# Reshaping a minibinder for a Staphylococcus equorum DUF5776 protein

The starting design is a 90-residue minibinder that lays its first strand alongside a strand of the target, a DUF5776 domain-containing protein from Staphylococcus equorum. Backbone hydrogen bonds join the two, while the binder's helices, fourth strand and loops close in around them. All structures and outcomes here are model predictions, untested by experiment.

Target sequence: MTADKAFVTEINLNKIEGYVSHIPKSVEVIKKCKLYETISFNNDPIKTLKPGMTLDIVDLAFTDKLTPRLKTSDGYYLTANEKFVDIIN

Starting binder: DRPFARVRLEVFALRDRFGRIVSIRINVTVDIREGGRVRTLRFSFTVRPSDFTFRRVIARILRRVNREEGILFRVNERDEKGRFFSLLLQ

This is the structural model for those sequences.
Amino acid sequence: MTADKAFVTEINLNKIEGYVSHIPKSVEVIKKCKLYETISFNNDPIKTLKPGMTLDIVDLAFTDKLTPRLKTSDGYYLTANEKFVDIIN
Amino acid sequence: DRPFARVRLEVFALRDRFGRIVSIRINVTVDIREGGRVRTLRFSFTVRPSDFTFRRVIARILRRVNREEGILFRVNERDEKGRFFSLLLQ
């Protein structure tokens, strides 16, 4: 099948700061936050995360509003905001 | 200086004999400007018409750029580009 060009457009992007920007192997919670079943945090949290807790990370993904989120090895989501988590290496 | 990027989308529609869109190919060029240097990423992907929204297309691009370059970007523009996406599907 042959595709016809429908339109061309351009979109400008700026860097965002304050978030984990690469997929880490794990993170340590440094400030109280919450763990969710959905990337959008639109359900009740399943767990409160306390400072010192660690989580294994498998993905860095984006919500529908394009906010980055961390996905745990168990398939749950938490904030990627560096105020709440620190990369363990 | 904060990294800046410009994304150029070339959007192609494949139509059946009745004029209905059956798939959409998107060719992406991302020019990334950082510290006076420019790098270019090029890639493409295909989506079903039901997945052809501004948010979903951009999210996929942002994820790919993050994987390739390790940079988190956001869109600075209002959702006016979504109008072009909607018009194509009508």

Each round modifies the best design so far and is compared with it. Residues belong to the binder unless assigned to the target.

1. Is Arg63Gln/Glu77Phe a downgrade from the starting design? Yes, a large predicted downgrade. In the first helix, Gln63 still rests on target Phe62 but loses arginine's salt bridge to target Asp59 and hydrogen bond to the backbone of target Leu60. Phe77, in a loop, gives up a hydrogen bond to target Asn12. Either polar loss could be responsible.

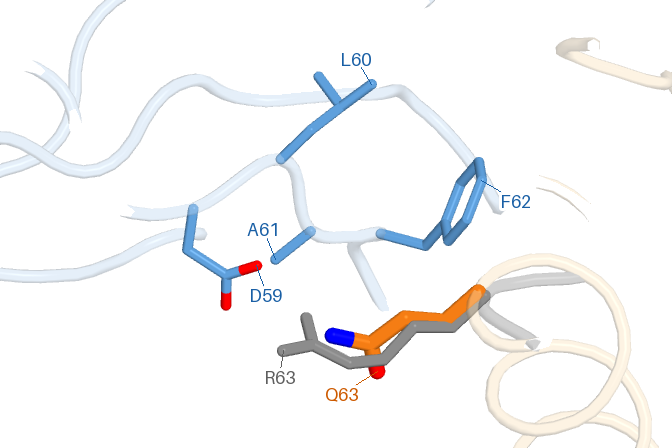
Arg63Gln near target Asp59, Leu60, Ala61 and Phe62, with the old side chain gray, the new one orange and target residues blue. Dashes in these pictures mark polar contacts in a single prediction; some don't hold up in repeat predictions, and the text doesn't count them.

2. Does Val11Thr/Asn76Asp bind more tightly? No, less tightly, the model predicts. On the first strand, Thr11 no longer packs against target Phe7 as valine did, and loses a backbone bond to target Ala6. Asp76 keeps its loop's hydrogen bonds, so putting a hydroxyl beside the aromatic ring seems the likelier problem.

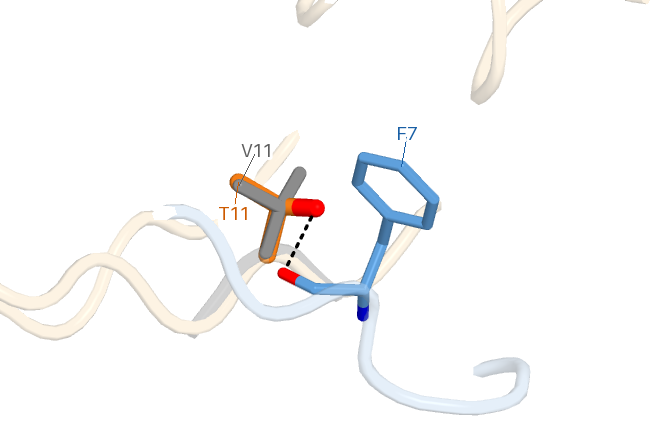
Val11Thr beside target Phe7.

3. How does Arg2His/Asn76His affect the binder? It probably matches the starting design, which stays. Near the N-terminus, His2 lets go of target Lys15. His76 loses a hydrogen bond to target Asn14 but keeps its backbone pairing with target Asn12 and touches both. The lost bonds appear dispensable.

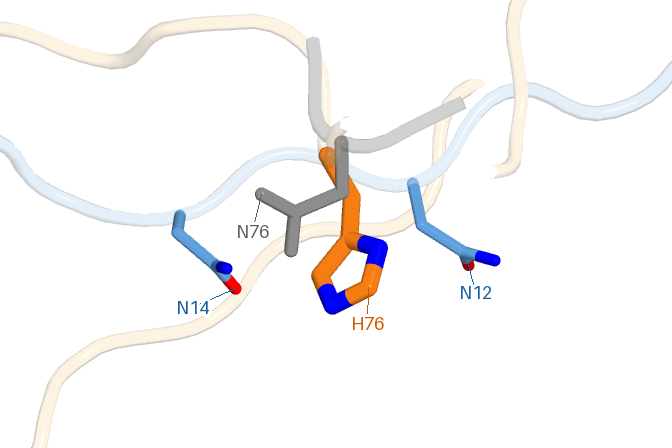
Asn76His with target Asn12 and Asn14.

4. Is Pro3Val/Val57Ile better, worse or the same? The same, by prediction, and it is set aside. At the start of the first strand, valine reproduces proline's backbone bond and packing with target Lys15. Position 57, in the first helix, has no lasting target contact either way.

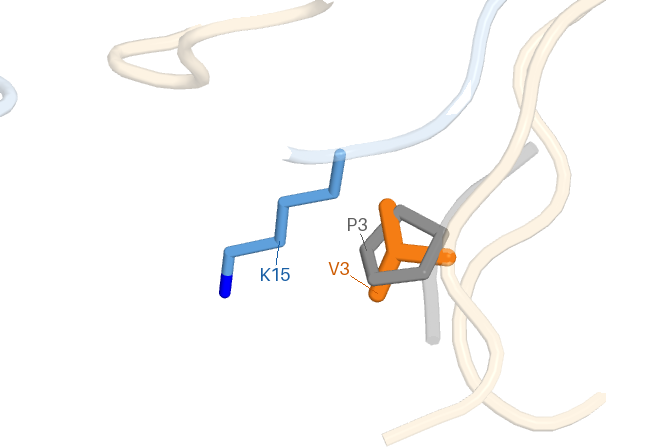
Pro3Val beside target Lys15.

5. How does Pro3Val/Arg55Asn rate? Beneficial, most likely, and both substitutions carry forward. In the first helix, Arg55 only leaned on target Asp64; the shorter asparagine also hydrogen-bonds to that residue's backbone and packs against target Leu66. Since Val3 brought no evident gain in round 4, Asn55 is the likelier contributor.

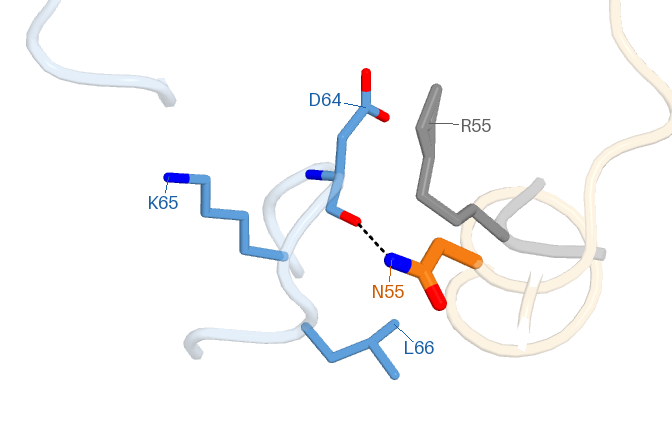
Arg55Asn with target Asp64, Lys65 and Leu66.

6. Is Asn55Arg/Asp79Ser a downgrade from the best design so far? Yes, a predicted downgrade. The restored arginine merely grazes the target around Asp64, while Ser79, in the second helix, loses aspartate's hydrogen bond to the backbone of target Asn12. This fits a preference for Asn55, though both changes may cost something.

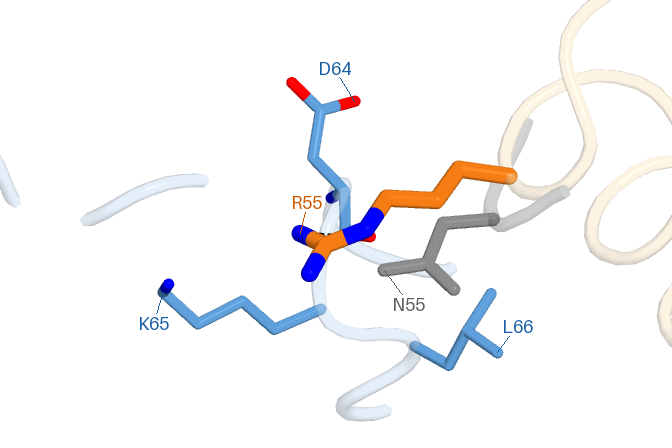
Asn55Arg with target Asp64, Lys65 and Leu66.

7. Does Arg17Ile/Ile58Trp bind more tightly? No, it is expected to bind about as tightly, and is not kept. Loop position 17 hardly reached the target to begin with. In the first helix, Trp58 stays on target Ile11 and trades target Leu66 for Leu13, apparently an even exchange of hydrophobic contacts.

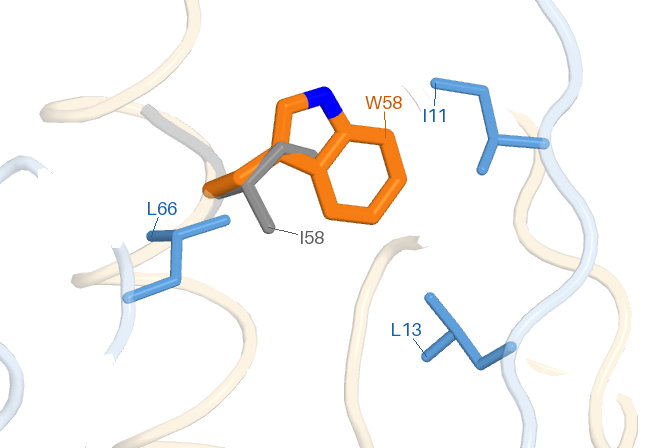
Ile58Trp among target Ile11, Leu13 and Leu66.

8. How does Arg78Asn/Lys81Ala affect the binder? It probably outperforms the best design so far, and replaces it. Loop position 78 makes no stable contact before or after. Lys81 had none in the preceding design either, but Ala81 packs against target Thr9 and Ile11, and nearby Phe84 settles onto target Phe7 and Thr9. A small side chain may let the second helix sit closer, although neither substitution is tried alone.

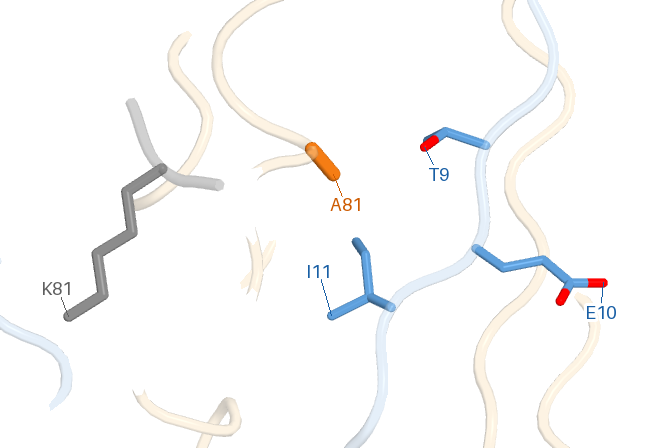
Lys81Ala near target Thr9, Glu10 and Ile11, with the old binder laid onto the new pose.

9. Is Leu72Ala/Phe84Gln better, worse or the same? Worse, in the model. Leu72 reaches from a loop to target Ile16, Tyr19, Ser21, Phe62 and Pro68; alanine keeps the backbone bond to Ile16 but packs only against Ser21. Gln84 stays on target Phe7 and hydrogen-bonds to target Thr9. The lost hydrophobic packing looks like the main cost.

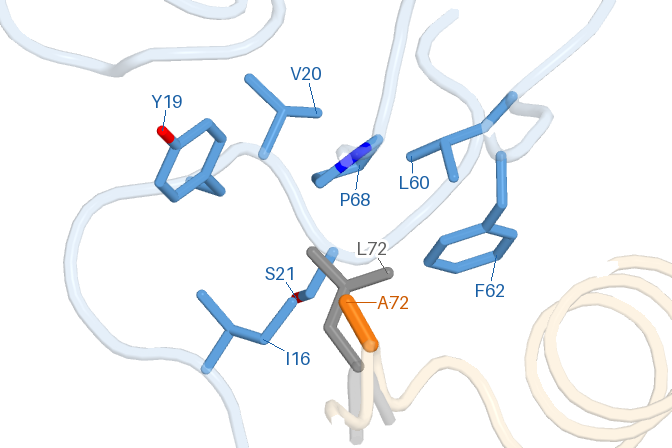
Leu72Ala amid target Ile16, Tyr19, Val20, Ser21, Leu60, Phe62 and Pro68.

10. How does Phe4Thr/Leu72Ala rate? Harmful, most likely. Position 4, on the first strand, only brushes the target with either side chain, while Ala72 sheds the same contacts as before. Suspicion again falls on the missing leucine.

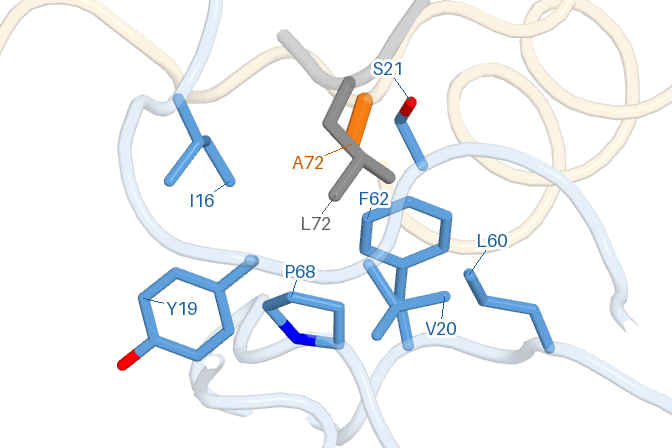
Leu72Ala with target Ile16, Tyr19, Val20, Ser21, Leu60, Phe62 and Pro68.

11. Is Glu34Arg/Phe84Gln a downgrade? No, essentially a lateral move by prediction, and it is not adopted. Position 34, on the second strand, stays clear of the target. Gln84 swaps packing on target Thr9 for a hydrogen bond, seemingly at no cost, which further implicates Ala72 in round 9.

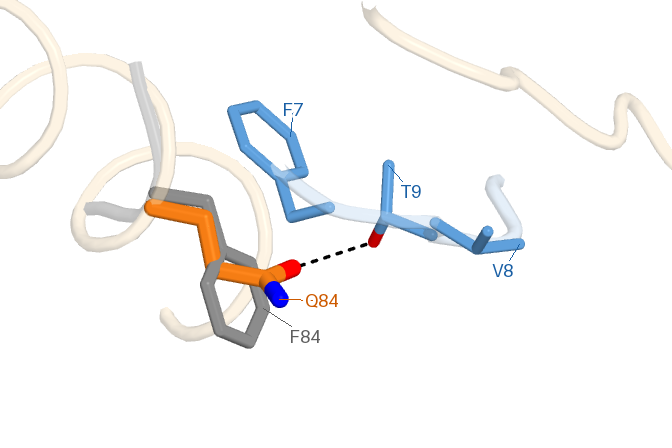
Phe84Gln beside target Phe7, Val8 and Thr9.

12. Does Asn66Val/Phe84Gln bind more tightly? No, its predicted binding is about as tight, so the round 8 design stays. In the first helix, Val66 exchanges a hydrogen bond to the backbone of target Ser21 for packing on target Leu60 and Phe62. Gly70 loses its bond to target His22, and Gln84 behaves as before. Gains and losses appear to cancel.

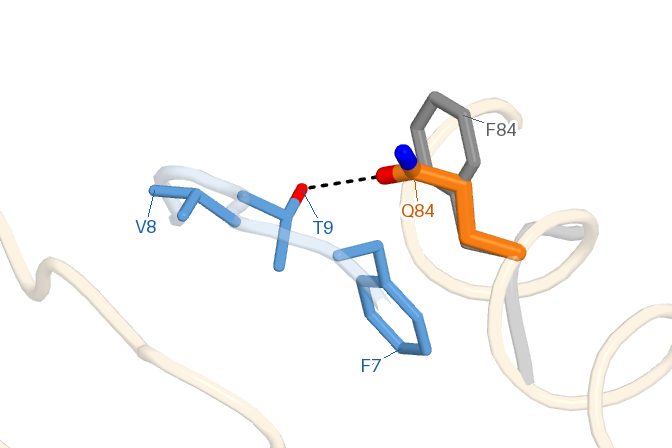
Phe84Gln with target Phe7, Val8 and Thr9.

13. How does Phe12Glu/Leu72Ala affect the binder? It probably underperforms the best design so far by a wide margin. Ala72 again gives up packing, and on the first strand Glu12 abandons phenylalanine's contacts with target Asp4 and Lys5, touching target Ala6 instead. The steeper fall than in rounds 9 and 10 suggests that losing the ring, or adding an acid near target Asp4, also hurts.

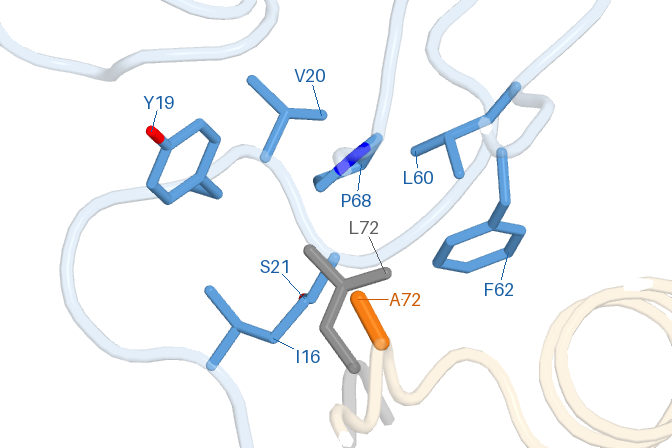
Leu72Ala near target Ile16, Tyr19, Val20, Ser21, Leu60, Phe62 and Pro68.

14. Is Asn66Val/Leu72Ala/Phe84Gln better, worse or the same? Far better, the model predicts, and all three carry forward. Ala72 now forms backbone hydrogen bonds with target Ser21 as well as Ile16, Val66 packs on target His22, Ile23 and Leu60, and Gln84 still bonds to target Thr9. Rounds 9 and 12 show that neither Ala72 nor Val66 delivers this without the other. Plausibly, removing Asn66 frees the backbone of target Ser21, and removing leucine's bulk lets the loop move in to pair with it.

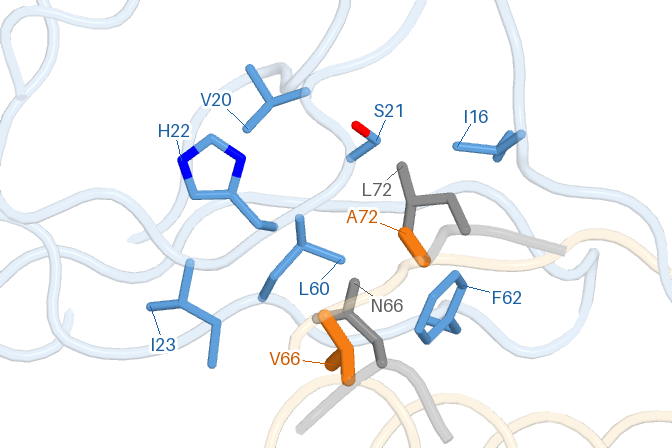
Leu72Ala and Asn66Val with target Ile16, Val20, Ser21, His22, Ile23, Leu60 and Phe62.

15. How does Gly70His/Val75Lys rate? Neutral, most likely, and it is left behind. Loop position 70 only skims the target either way. On the fourth strand, Lys75 leaves valine's partners, target Ile11 and Leu13, for target Leu66, where its long hydrocarbon stem may compensate.

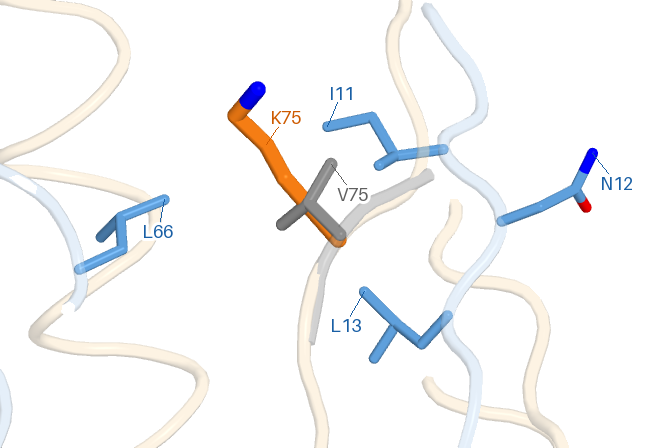
Val75Lys near target Ile11, Asn12, Leu13 and Leu66.

16. Is Asn55Arg/Ala72Leu a downgrade? Yes, a large one by prediction. Leu72 regains its broad packing but loses the backbone bond to target Ser21. Arg55 keeps the hydrogen bond to target Asp64 but leaves target Leu66, and Arg56 loses its salt bridge to target Asp64. Both reversions may contribute, consistent with rounds 6 and 12.

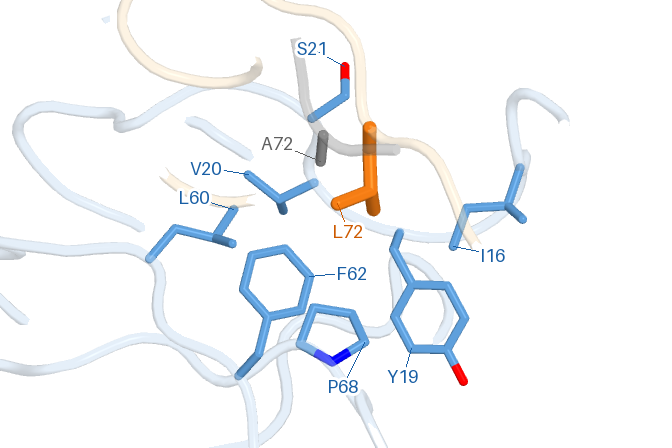
Ala72Leu amid target Ile16, Tyr19, Val20, Ser21, Leu60, Phe62 and Pro68.

17. Does Leu9Lys/Arg74Asn bind more tightly? No, it is predicted to bind much less tightly. In the middle of the first strand, Lys9 gains a hydrogen bond to target Thr9 but loses leucine's packing there and on target Ile11. On the fourth strand, Asn74 keeps its backbone bond to target Asn14 but stops packing against it. A charge in a hydrophobic seam is the likelier cause, though the two are not separated.

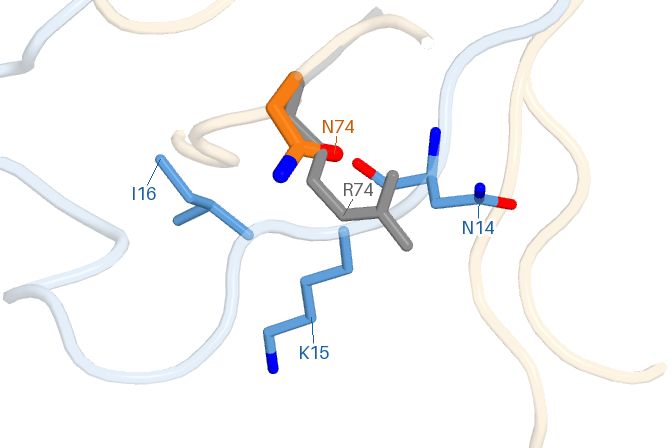
Arg74Asn with target Asn14, Lys15 and Ile16.

18. How does Phe12Tyr/Arg56Met affect the binder? It probably matches the best design so far, and is not kept. Tyrosine preserves the ring's packing on target Asp4 and Lys5. Met56, in the first helix, drops the salt bridge to target Asp64, which therefore seems nonessential.

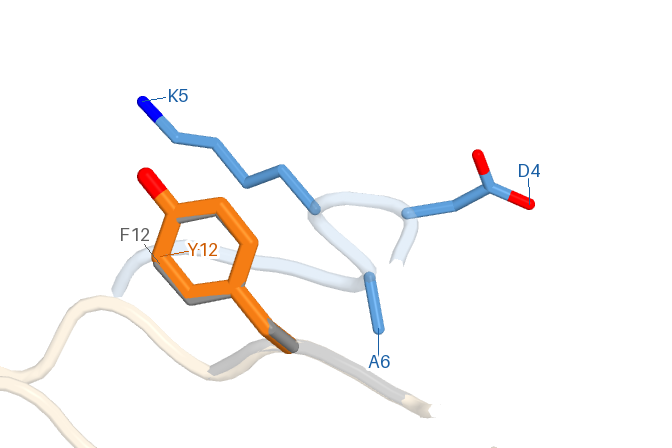
Phe12Tyr beside target Asp4, Lys5 and Ala6.

The best design overall comes from round 14 and carries Pro3Val/Arg55Asn/Asn66Val/Leu72Ala/Arg78Asn/Lys81Ala/Phe84Gln. It is predicted to be far better than the start, with a confidently modelled interface.

Final binder: DRVFARVRLEVFALRDRFGRIVSIRINVTVDIREGGRVRTLRFSFTVRPSDFTFNRVIARILRRVVREEGIAFRVNENDEAGRQFSLLLQ

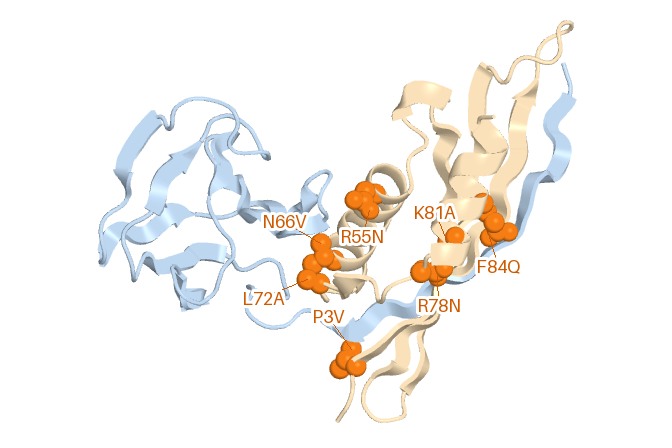
The whole final complex, with the target pale blue, the binder pale orange and side chains that differ from the start as orange spheres.

For this target, the predictions favor a long paired strand backed by hydrophobic side chains: Leu9 against target Ile11, Val11 against target Phe7, and an aromatic ring at position 12 over target Asp4 and Lys5. They favor Asn55 beside target Asp64 and Leu66, Arg63 facing target Asp59, and a small Ala81 against target Thr9, although these readings come from paired substitutions. The clearest preference is for Val66 and Ala72 together, accompanied by backbone pairing with target Ser21. Positions 58, 75 and 84 appear more forgiving. The predictions argue against a charge at 9 or 12, a polar side chain at 11, stripping the polar contacts from 63 and 77 together, and shrinking Leu72 while Asn66 remains.